User: The target is a bacterial YbaK/aminoacyl-tRNA synthetase-associated domain-containing protein, and the design is an 83-residue minibinder.

Target: MQTFPRFYAQNLLDFMKDLQISYQLYTHAPVFTVEESHKIDAEIPGTHTRNLFLRDKKETMFLVTLRHDTMIDLKKLSDLLGTGRFSFGSPERLWTYLGVKPGSVTPLSILNDTDKKVQLILEKGMMEADLVNFHPLDNSMTIGMPPSELMTILEKQGIKPQIIDLSPAAPDA

Starting design: MELSLLEKAKILLEKVKDPRDRKLARAFIEVFEEIEKEIGEASEASEDEILDRIMDKIENDKELQYFAYRASVIFYRIQKINQ

Modelled complex:
Amino acid sequence: MQTFPRFYAQNLLDFMKDLQISYQLYTHAPVFTVEESHKIDAEIPGTHTRNLFLRDKKETMFLVTLRHDTMIDLKKLSDLLGTGRFSFGSPERLWTYLGVKPGSVTPLSILNDTDKKVQLILEKGMMEADLVNFHPLDNSMTIGMPPSELMTILEKQGIKPQIIDLSPAAPDA
Amino acid sequence: MELSLLEKAKILLEKVKDPRDRKLARAFIEVFEEIEKEIGEASEASEDEILDRIMDKIENDKELQYFAYRASVIFYRIQKINQ
């Protein structure tokens, strides 16, 4: 694509600074494999996250951000949302609607969805953490912030995510 | 000429080293091979259609779904294996 998406790493970081968002920035080699991700994750404090890009039969798209160790139950999610069965969203859709390539996906990709075609879903367990980590649209960087700061960014852009409990029931204490 | 999504997936799955993941990777290769037979060897199917067919094959297998989630992240992060 010859044009830049509305947000890319540098102007996202600038935007967050203008909003006085509290975050920590870490730079590292670009991460391409799960093994590489594990090495970086061990060095960065906070809860690490992953992103799943989904589509339903009606062409509605979903960006799901969750703790990296959560085993998502797609059937439970589809039942809860009243959708039909999900499929994975393609790289073509990812670029078209979220302005990112695989490997650089982040909940902040939603800022590029100017047509509001993608529904953002945030895992409740992730939102209860003290710090959450994700890429700032660049897989050579990781930012860590309290979930409340993520919500501040989203509210400023008029985005209201769904916060859903994707974890299995916790055992009794 | 770019490799298809299915060809990229097969190449990446051959690099999986963990023994439990190797078993799941073999199951996934079988799924890809079934889909290739269903749509032919030409890359006529859209990425959406291929991904729909993958989900059809694994919809009742939570381990394969979890593996596919991990594998799809790997596939897209290693896009240039055979450029």

How does the binder sit?

Advisor: Every structure and binding effect here is computed, and none of these binders has been made or measured. The binder's third helix lies along target residues Arg85 to Pro91, with Leu51 and Met55 against target Phe88. Binder Asp48 and Asp52 form salt bridges with target Arg55, and Asp56 with target Arg85. Further along, binder Tyr66, Tyr69 and Tyr76 meet target Met71, Leu52 and Pro102, respectively. This design is the first template, and each variant is compared with the best so far.

User: What does Asp52Tyr/Glu59Met/Arg77Ile do?

Advisor: Predicted binding is reduced, and the variant cannot be placed reliably on the target. In the template, binder Asp52 pairs with target Arg55 and hydrogen-bonds to Ser87, while Glu59 grazes target Arg85 and Arg77 rests on target Phe32. Tyrosine cannot make that salt bridge, a plausible cause, although the replacements are not separated.

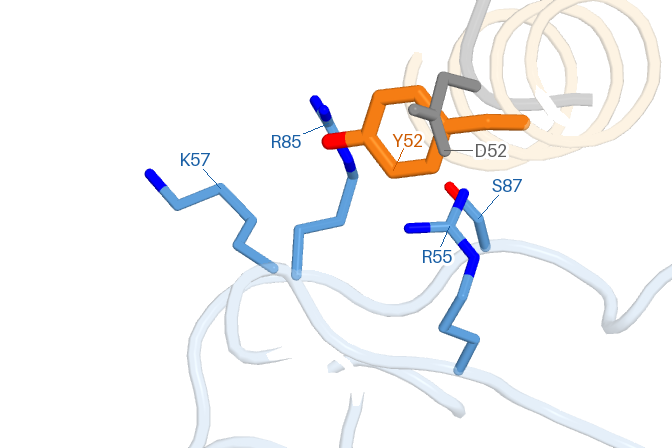
Asp52Tyr overlaid on the template's pose near target Arg55, Arg85 and Ser87, with the old side chain gray, the new one orange and target residues blue. Only one of the repeated predictions is pictured each time, with dashes for its possible hydrogen bonds; the text follows the consensus of the predictions, so the two can differ.

User: And Asp21Glu/Glu47Met?

Advisor: Predicted binding is greatly improved, making this the template. In the binder's second helix, Asp21 has no lasting contact, whereas the longer glutamate reaches target Val34, despite nearby Glu35. Binder Met47 keeps contact with target Ser90, giving up a hydrogen bond to the Glu92 backbone but also removing a like-charge pairing with that residue. The pose shifts, bringing binder Asp18 to target Val34 and Ile58 to target Phe88. Either replacement could be responsible.

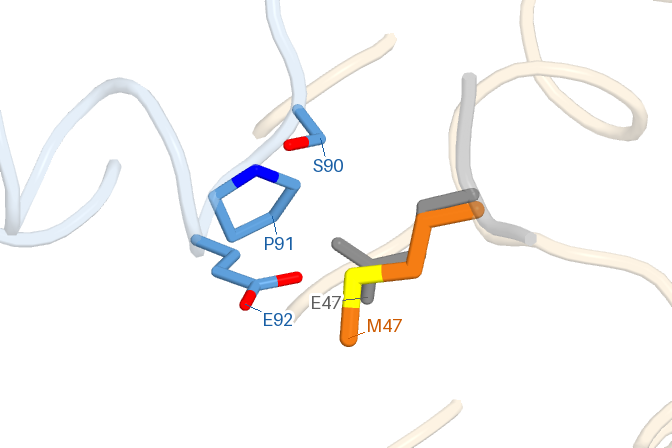
Glu47Met beside target Ser90, Pro91 and Glu92.

User: How does Tyr66Phe/Phe75Arg fare?

Advisor: It is predicted to destabilize the complex. Binder Phe66 still meets target Met71, but the backbone hydrogen bond to target Arg50 disappears. In the fifth helix, Arg75 loses the contact phenylalanine makes with target Pro91, whose ring probably suits a nonpolar neighbor better.

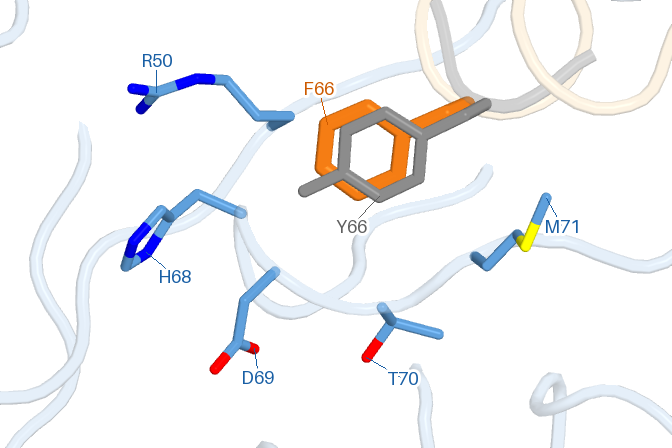
Tyr66Phe with target Arg50, Asp69, Thr70 and Met71.

User: What about Leu51Ala/Gln79Arg?

Advisor: The pair is predicted to be tolerated, with no clear gain, so the template stays. Binder Ala51 retains target Phe88, loses Ser90 and adds a backbone hydrogen bond to Ser87. Binder Arg79 trades glutamine's glancing contact with target Pro91 for a salt bridge to Glu92. Gains and losses may cancel.

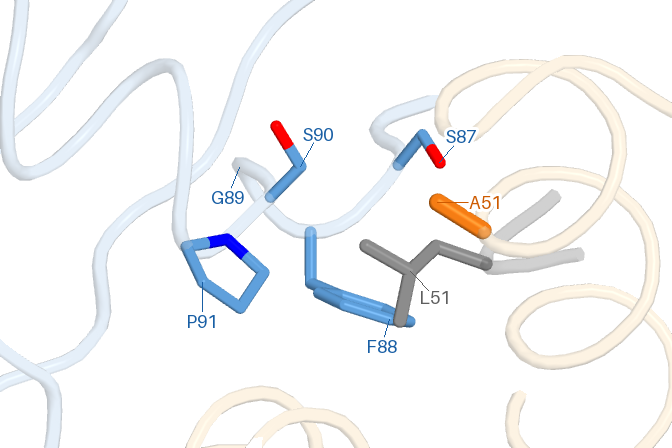
Leu51Ala next to target Ser87, Phe88 and Ser90.

User: What happens with Lys17Leu/Asp52Phe/Ala71Gly?

Advisor: It is predicted to be severely damaging, and no dependable bound arrangement emerges. An aromatic ring again displaces binder Asp52, the partner of target Arg55. Glycine also removes binder Ala71's methyl group from target Phe88 and may loosen the helix. Binder Lys17 only brushes target Glu35, so it seems the least likely cause.

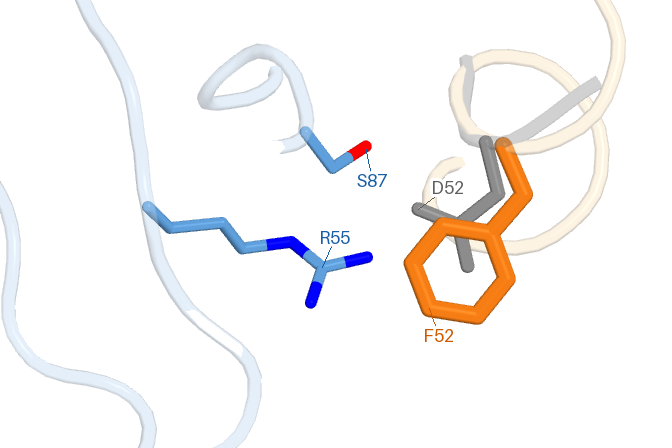
Asp52Phe overlaid on the template's pose beside target Arg55 and Ser87.

User: And Gln65Leu/Tyr66Gln/Tyr76Trp?

Advisor: These are predicted to stabilize the complex, and all carry forward into the template. In the binder's fourth helix, Leu65 settles against target Leu74, where glutamine only skims Ile72. Binder Gln66 keeps the contacts with target Arg50 and Met71 and adds a hydrogen bond to the Ile72 backbone, a job well suited to an amide. The larger ring of binder Trp76 reaches target Phe32 as well as Lys101 and Pro102. Each could contribute.

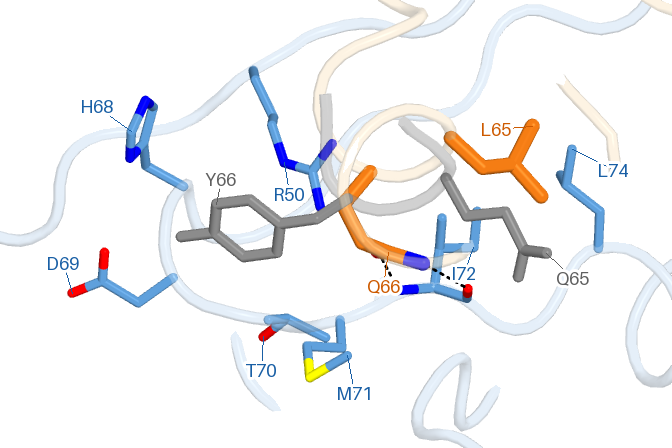
Tyr66Gln and Gln65Leu with target Arg50, Met71, Ile72 and Leu74.

User: What is the effect of Ala68Glu/Phe75Pro?

Advisor: Predicted binding is reduced. Binder residue 68 leaves target Phe88 for Asn51 and Leu52, while binder Tyr69 loses target Arg50 and Leu52. A long, charged side chain may fit poorly in alanine's space. Binder Pro75 touches target Pro91 more than phenylalanine does in this template, but proline can distort a helix.

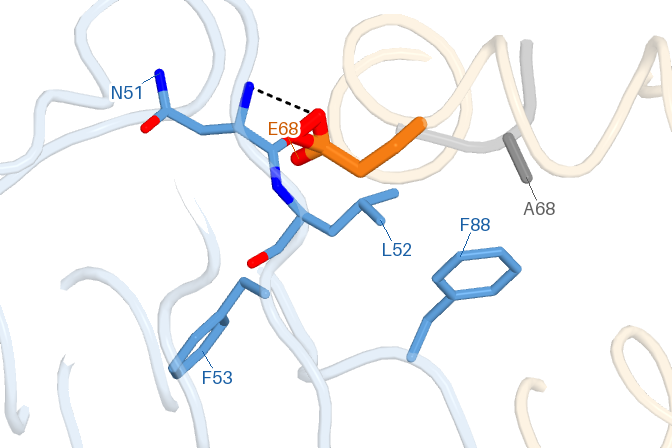
Ala68Glu among target Asn51, Leu52 and Phe88.

User: How about Glu21Asp/Gln66Tyr/Trp76Tyr?

Advisor: This return to the starting residues is predicted to destabilize the complex strongly. Binder Asp21 hydrogen-bonds to target His38 instead of touching Val34, Tyr66 lacks the hydrogen bonds to target Arg50 and Ile72, and Tyr76 keeps only target Pro102. Binder Leu65 and Met47 remain, so they appear insufficient to sustain the earlier gains.

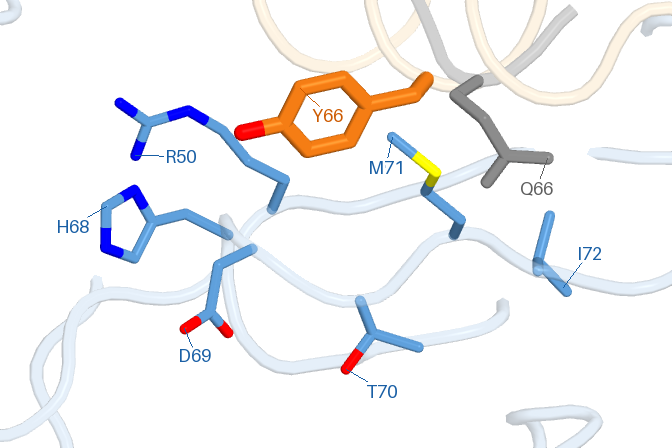
Gln66Tyr near target Arg50, Asp69, Met71 and Ile72.

User: What does Glu21Gln/Glu59Asp/Arg77Tyr give?

Advisor: Predicted binding is sharply reduced. Binder Gln21 loses target Val34, the shorter Asp59 no longer bridges to target Arg85, and Tyr77 gives up arginine's faint contact with target Phe32 and Thr33. The pose also moves. Glutamine is about as long as glutamate, so reach alone may not explain what position 21 needs.

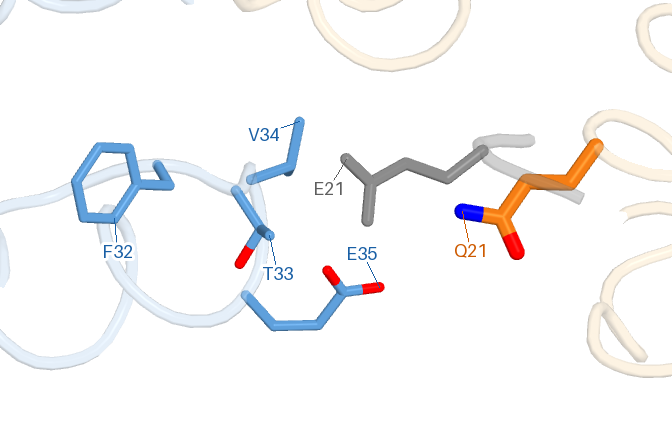
Glu21Gln beside target Thr33, Val34 and Glu35.

User: And Asp56Phe/Gln66Gly?

Advisor: The combination is predicted to be damaging. Binder Phe56 scarcely meets target Arg85, aspartate's salt-bridge partner. Binder Gly66 preserves the backbone hydrogen bond to target Arg50, but has no side chain to engage Met71 or Ile72. Both losses could matter.

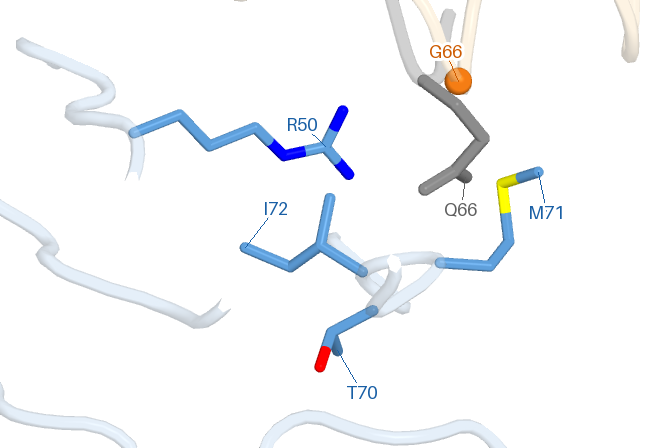
Gln66Gly with target Arg50, Met71 and Ile72.

User: How does Met47Glu/Leu64Glu/Phe75Leu compare?

Advisor: It is predicted to be advantageous and becomes the template. Binder Glu47 adds hydrogen bonds to target Ser90 and the Glu92 backbone, despite the like charge. Binder Leu75 sits against target Pro91, which phenylalanine only grazes, and position 64 has no persistent target contact either way. The credit cannot be divided, but a gain with Glu47 restored hints that Asp21Glu drives the earlier large improvement.

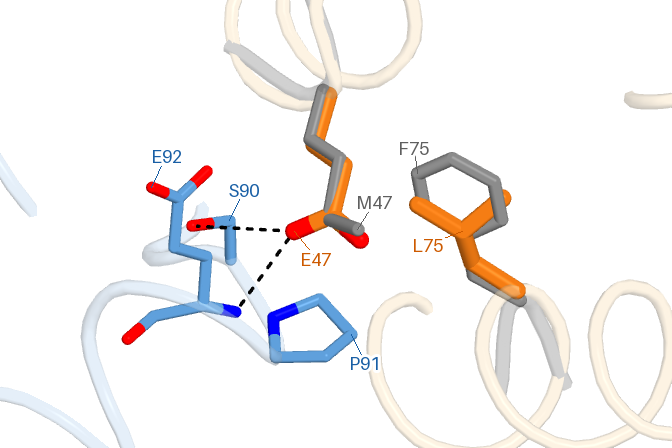
Met47Glu and Phe75Leu around target Ser90, Pro91 and Glu92.

User: What about Glu44Lys/Gln66Phe/Ser72Ala?

Advisor: Predicted binding is reduced. Binder Phe66 keeps target Arg50 and Met71 but loses Ile72, including the hydrogen bond. Binder Ala72 stays against target Pro91 but lacks the hydroxyl that bonds to the Gly89 backbone. Binder loop residue 44 makes no lasting contact with either charge.

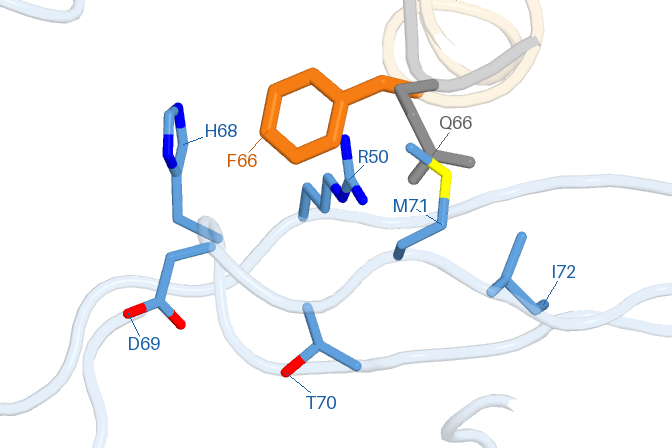
Gln66Phe near target Arg50, Asp69, Met71 and Ile72.

User: And Glu44Lys/Ser72Ala alone?

Advisor: Predicted binding is essentially unchanged, and the template is kept. Binder Lys44 remains out of contact, and Ala72 again keeps target Pro91 without bonding to Gly89. That hydrogen bond looks dispensable, which points to Gln66Phe as the cause of the preceding loss.

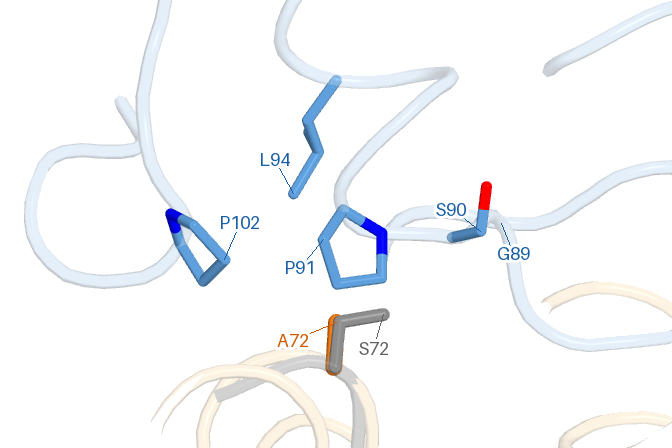
Ser72Ala beside target Gly89 and Pro91.

User: What does Arg53Tyr/Met55Lys/Tyr69Glu do?

Advisor: It is predicted to destabilize the complex severely, leaving the binder's position uncertain. In the template, binder Met55 lies against target Leu74, Ser87 and Phe88, and Tyr69 against target Arg50, Leu52 and Ile72. Charges at these largely nonpolar contacts are probably costly. Binder Arg53 has no regular target partner.

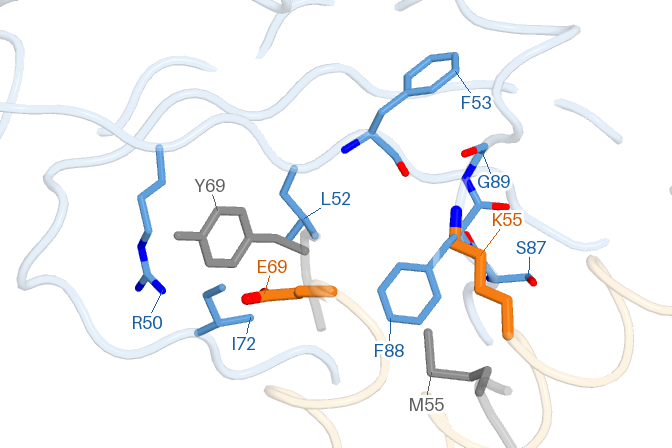
Tyr69Glu and Met55Lys overlaid on the template's pose near target Arg50, Leu52, Ile72 and Phe88.

User: And Ile39Thr/Met55Lys/Ser72Ala?

Advisor: Predicted binding is greatly reduced, again without a trustworthy pose. Ser72Ala appears tolerable, so suspicion falls on binder Lys55 beside target Leu74 and Phe88. Binder Ile39 makes no sustained target contact, but replacing it could disturb the binder's own fold.

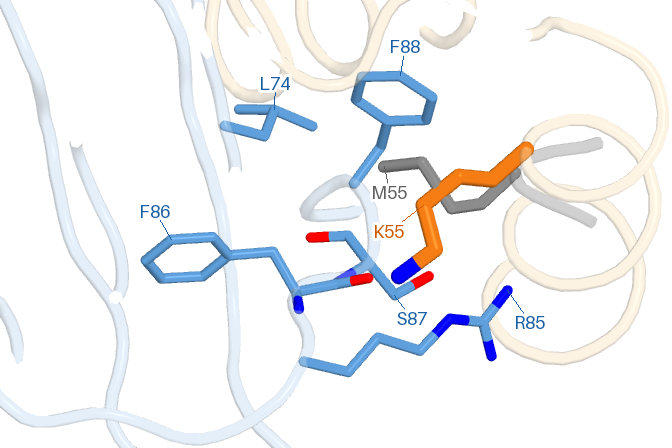
Met55Lys overlaid on the template's pose near target Leu74, Arg85 and Phe88.

User: How does Arg20Asn/Asp56Thr turn out?

Advisor: It is predicted to be highly damaging. Binder Thr56 offers target Arg85 a hydrogen bond in place of a salt bridge, and Asn20 loses arginine's light touch on target Val34. Binder Leu65 and Gln66 also lose target Leu74 and Ile72. The missing charge pair may contribute, though the contacts do not fully explain so large an effect.

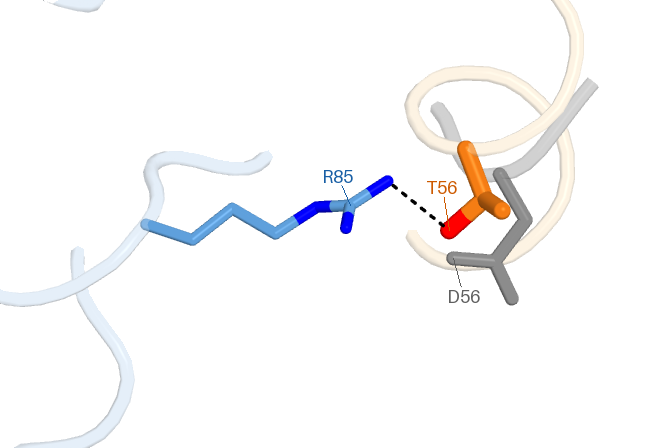
Asp56Thr facing target Arg85.

User: What about Met55Lys/Tyr69Glu/Ser72Ala?

Advisor: Predicted binding is reduced, so the template stands. Binder Lys55 keeps target Phe88 and hydrogen-bonds to the Phe86 backbone, but loses Leu74 and brings its positive charge near Arg85. Binder Glu69 bonds to the backbone of target Asn51 but loses Ile72, and Ala72 again lacks the bond to target Gly89. The loss is milder than in the other Lys55 variants, so Arg53Tyr and Ile39Thr may carry costs of their own.

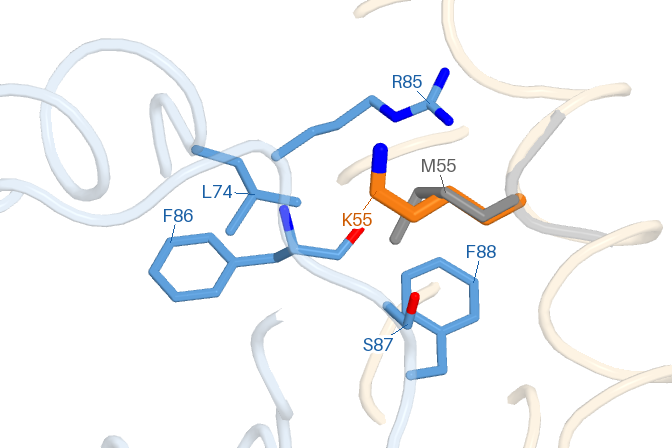
Met55Lys among target Leu74, Arg85, Phe86 and Phe88.

User: Which design is best overall?

Advisor: The template that carries Asp21Glu/Leu64Glu/Gln65Leu/Tyr66Gln/Phe75Leu/Tyr76Trp relative to the start. Its predicted binding is greatly improved, and its interface is modelled with confidence.

Final design: MELSLLEKAKILLEKVKDPRERKLARAFIEVFEEIEKEIGEASEASEDEILDRIMDKIENDKEELQFAYRASVILWRIQKINQ

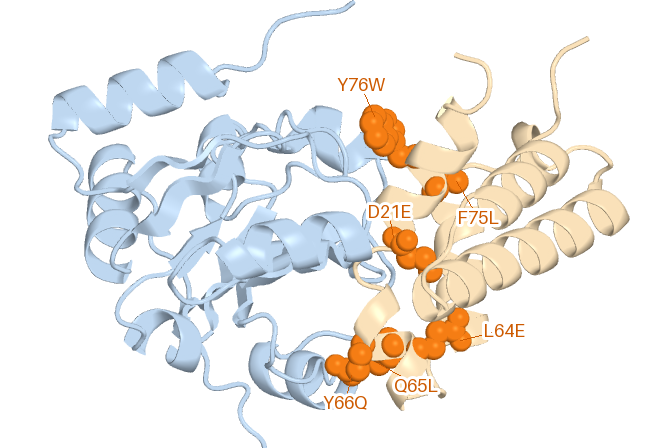
The whole final complex, with the target pale blue, the binder pale orange and side chains that differ from the start as orange spheres.

User: What does this target want from a binder?

Advisor: The predictions favor a nonpolar center around target Phe88 and Leu74, supplied by binder Met55, Ile58, Leu65 and the small Ala68 and Ala71, with Tyr69 against target Leu52 and Ile72. Beside it they favor acidic side chains: binder Asp48 and Asp52 for target Arg55, and Asp56 and Glu59 for target Arg85.

The clearest single preference is for binder Gln66, whose amide reaches the backbone of target Ile72. With less certainty, the predictions favor binder Glu21 at target Val34, Glu47 at target Ser90, Leu75 at target Pro91, and the broad ring of Trp76 across target Phe32 and Pro102. Binder positions 44, 51, 72 and 79 appear more forgiving.

They disfavor aromatic residues at binder position 52, neutral ones at 56, aromatics or glycine at 66, and charges at 55, 68 or 69. Most of these replacements come bundled with others, so the individual preferences remain inferences.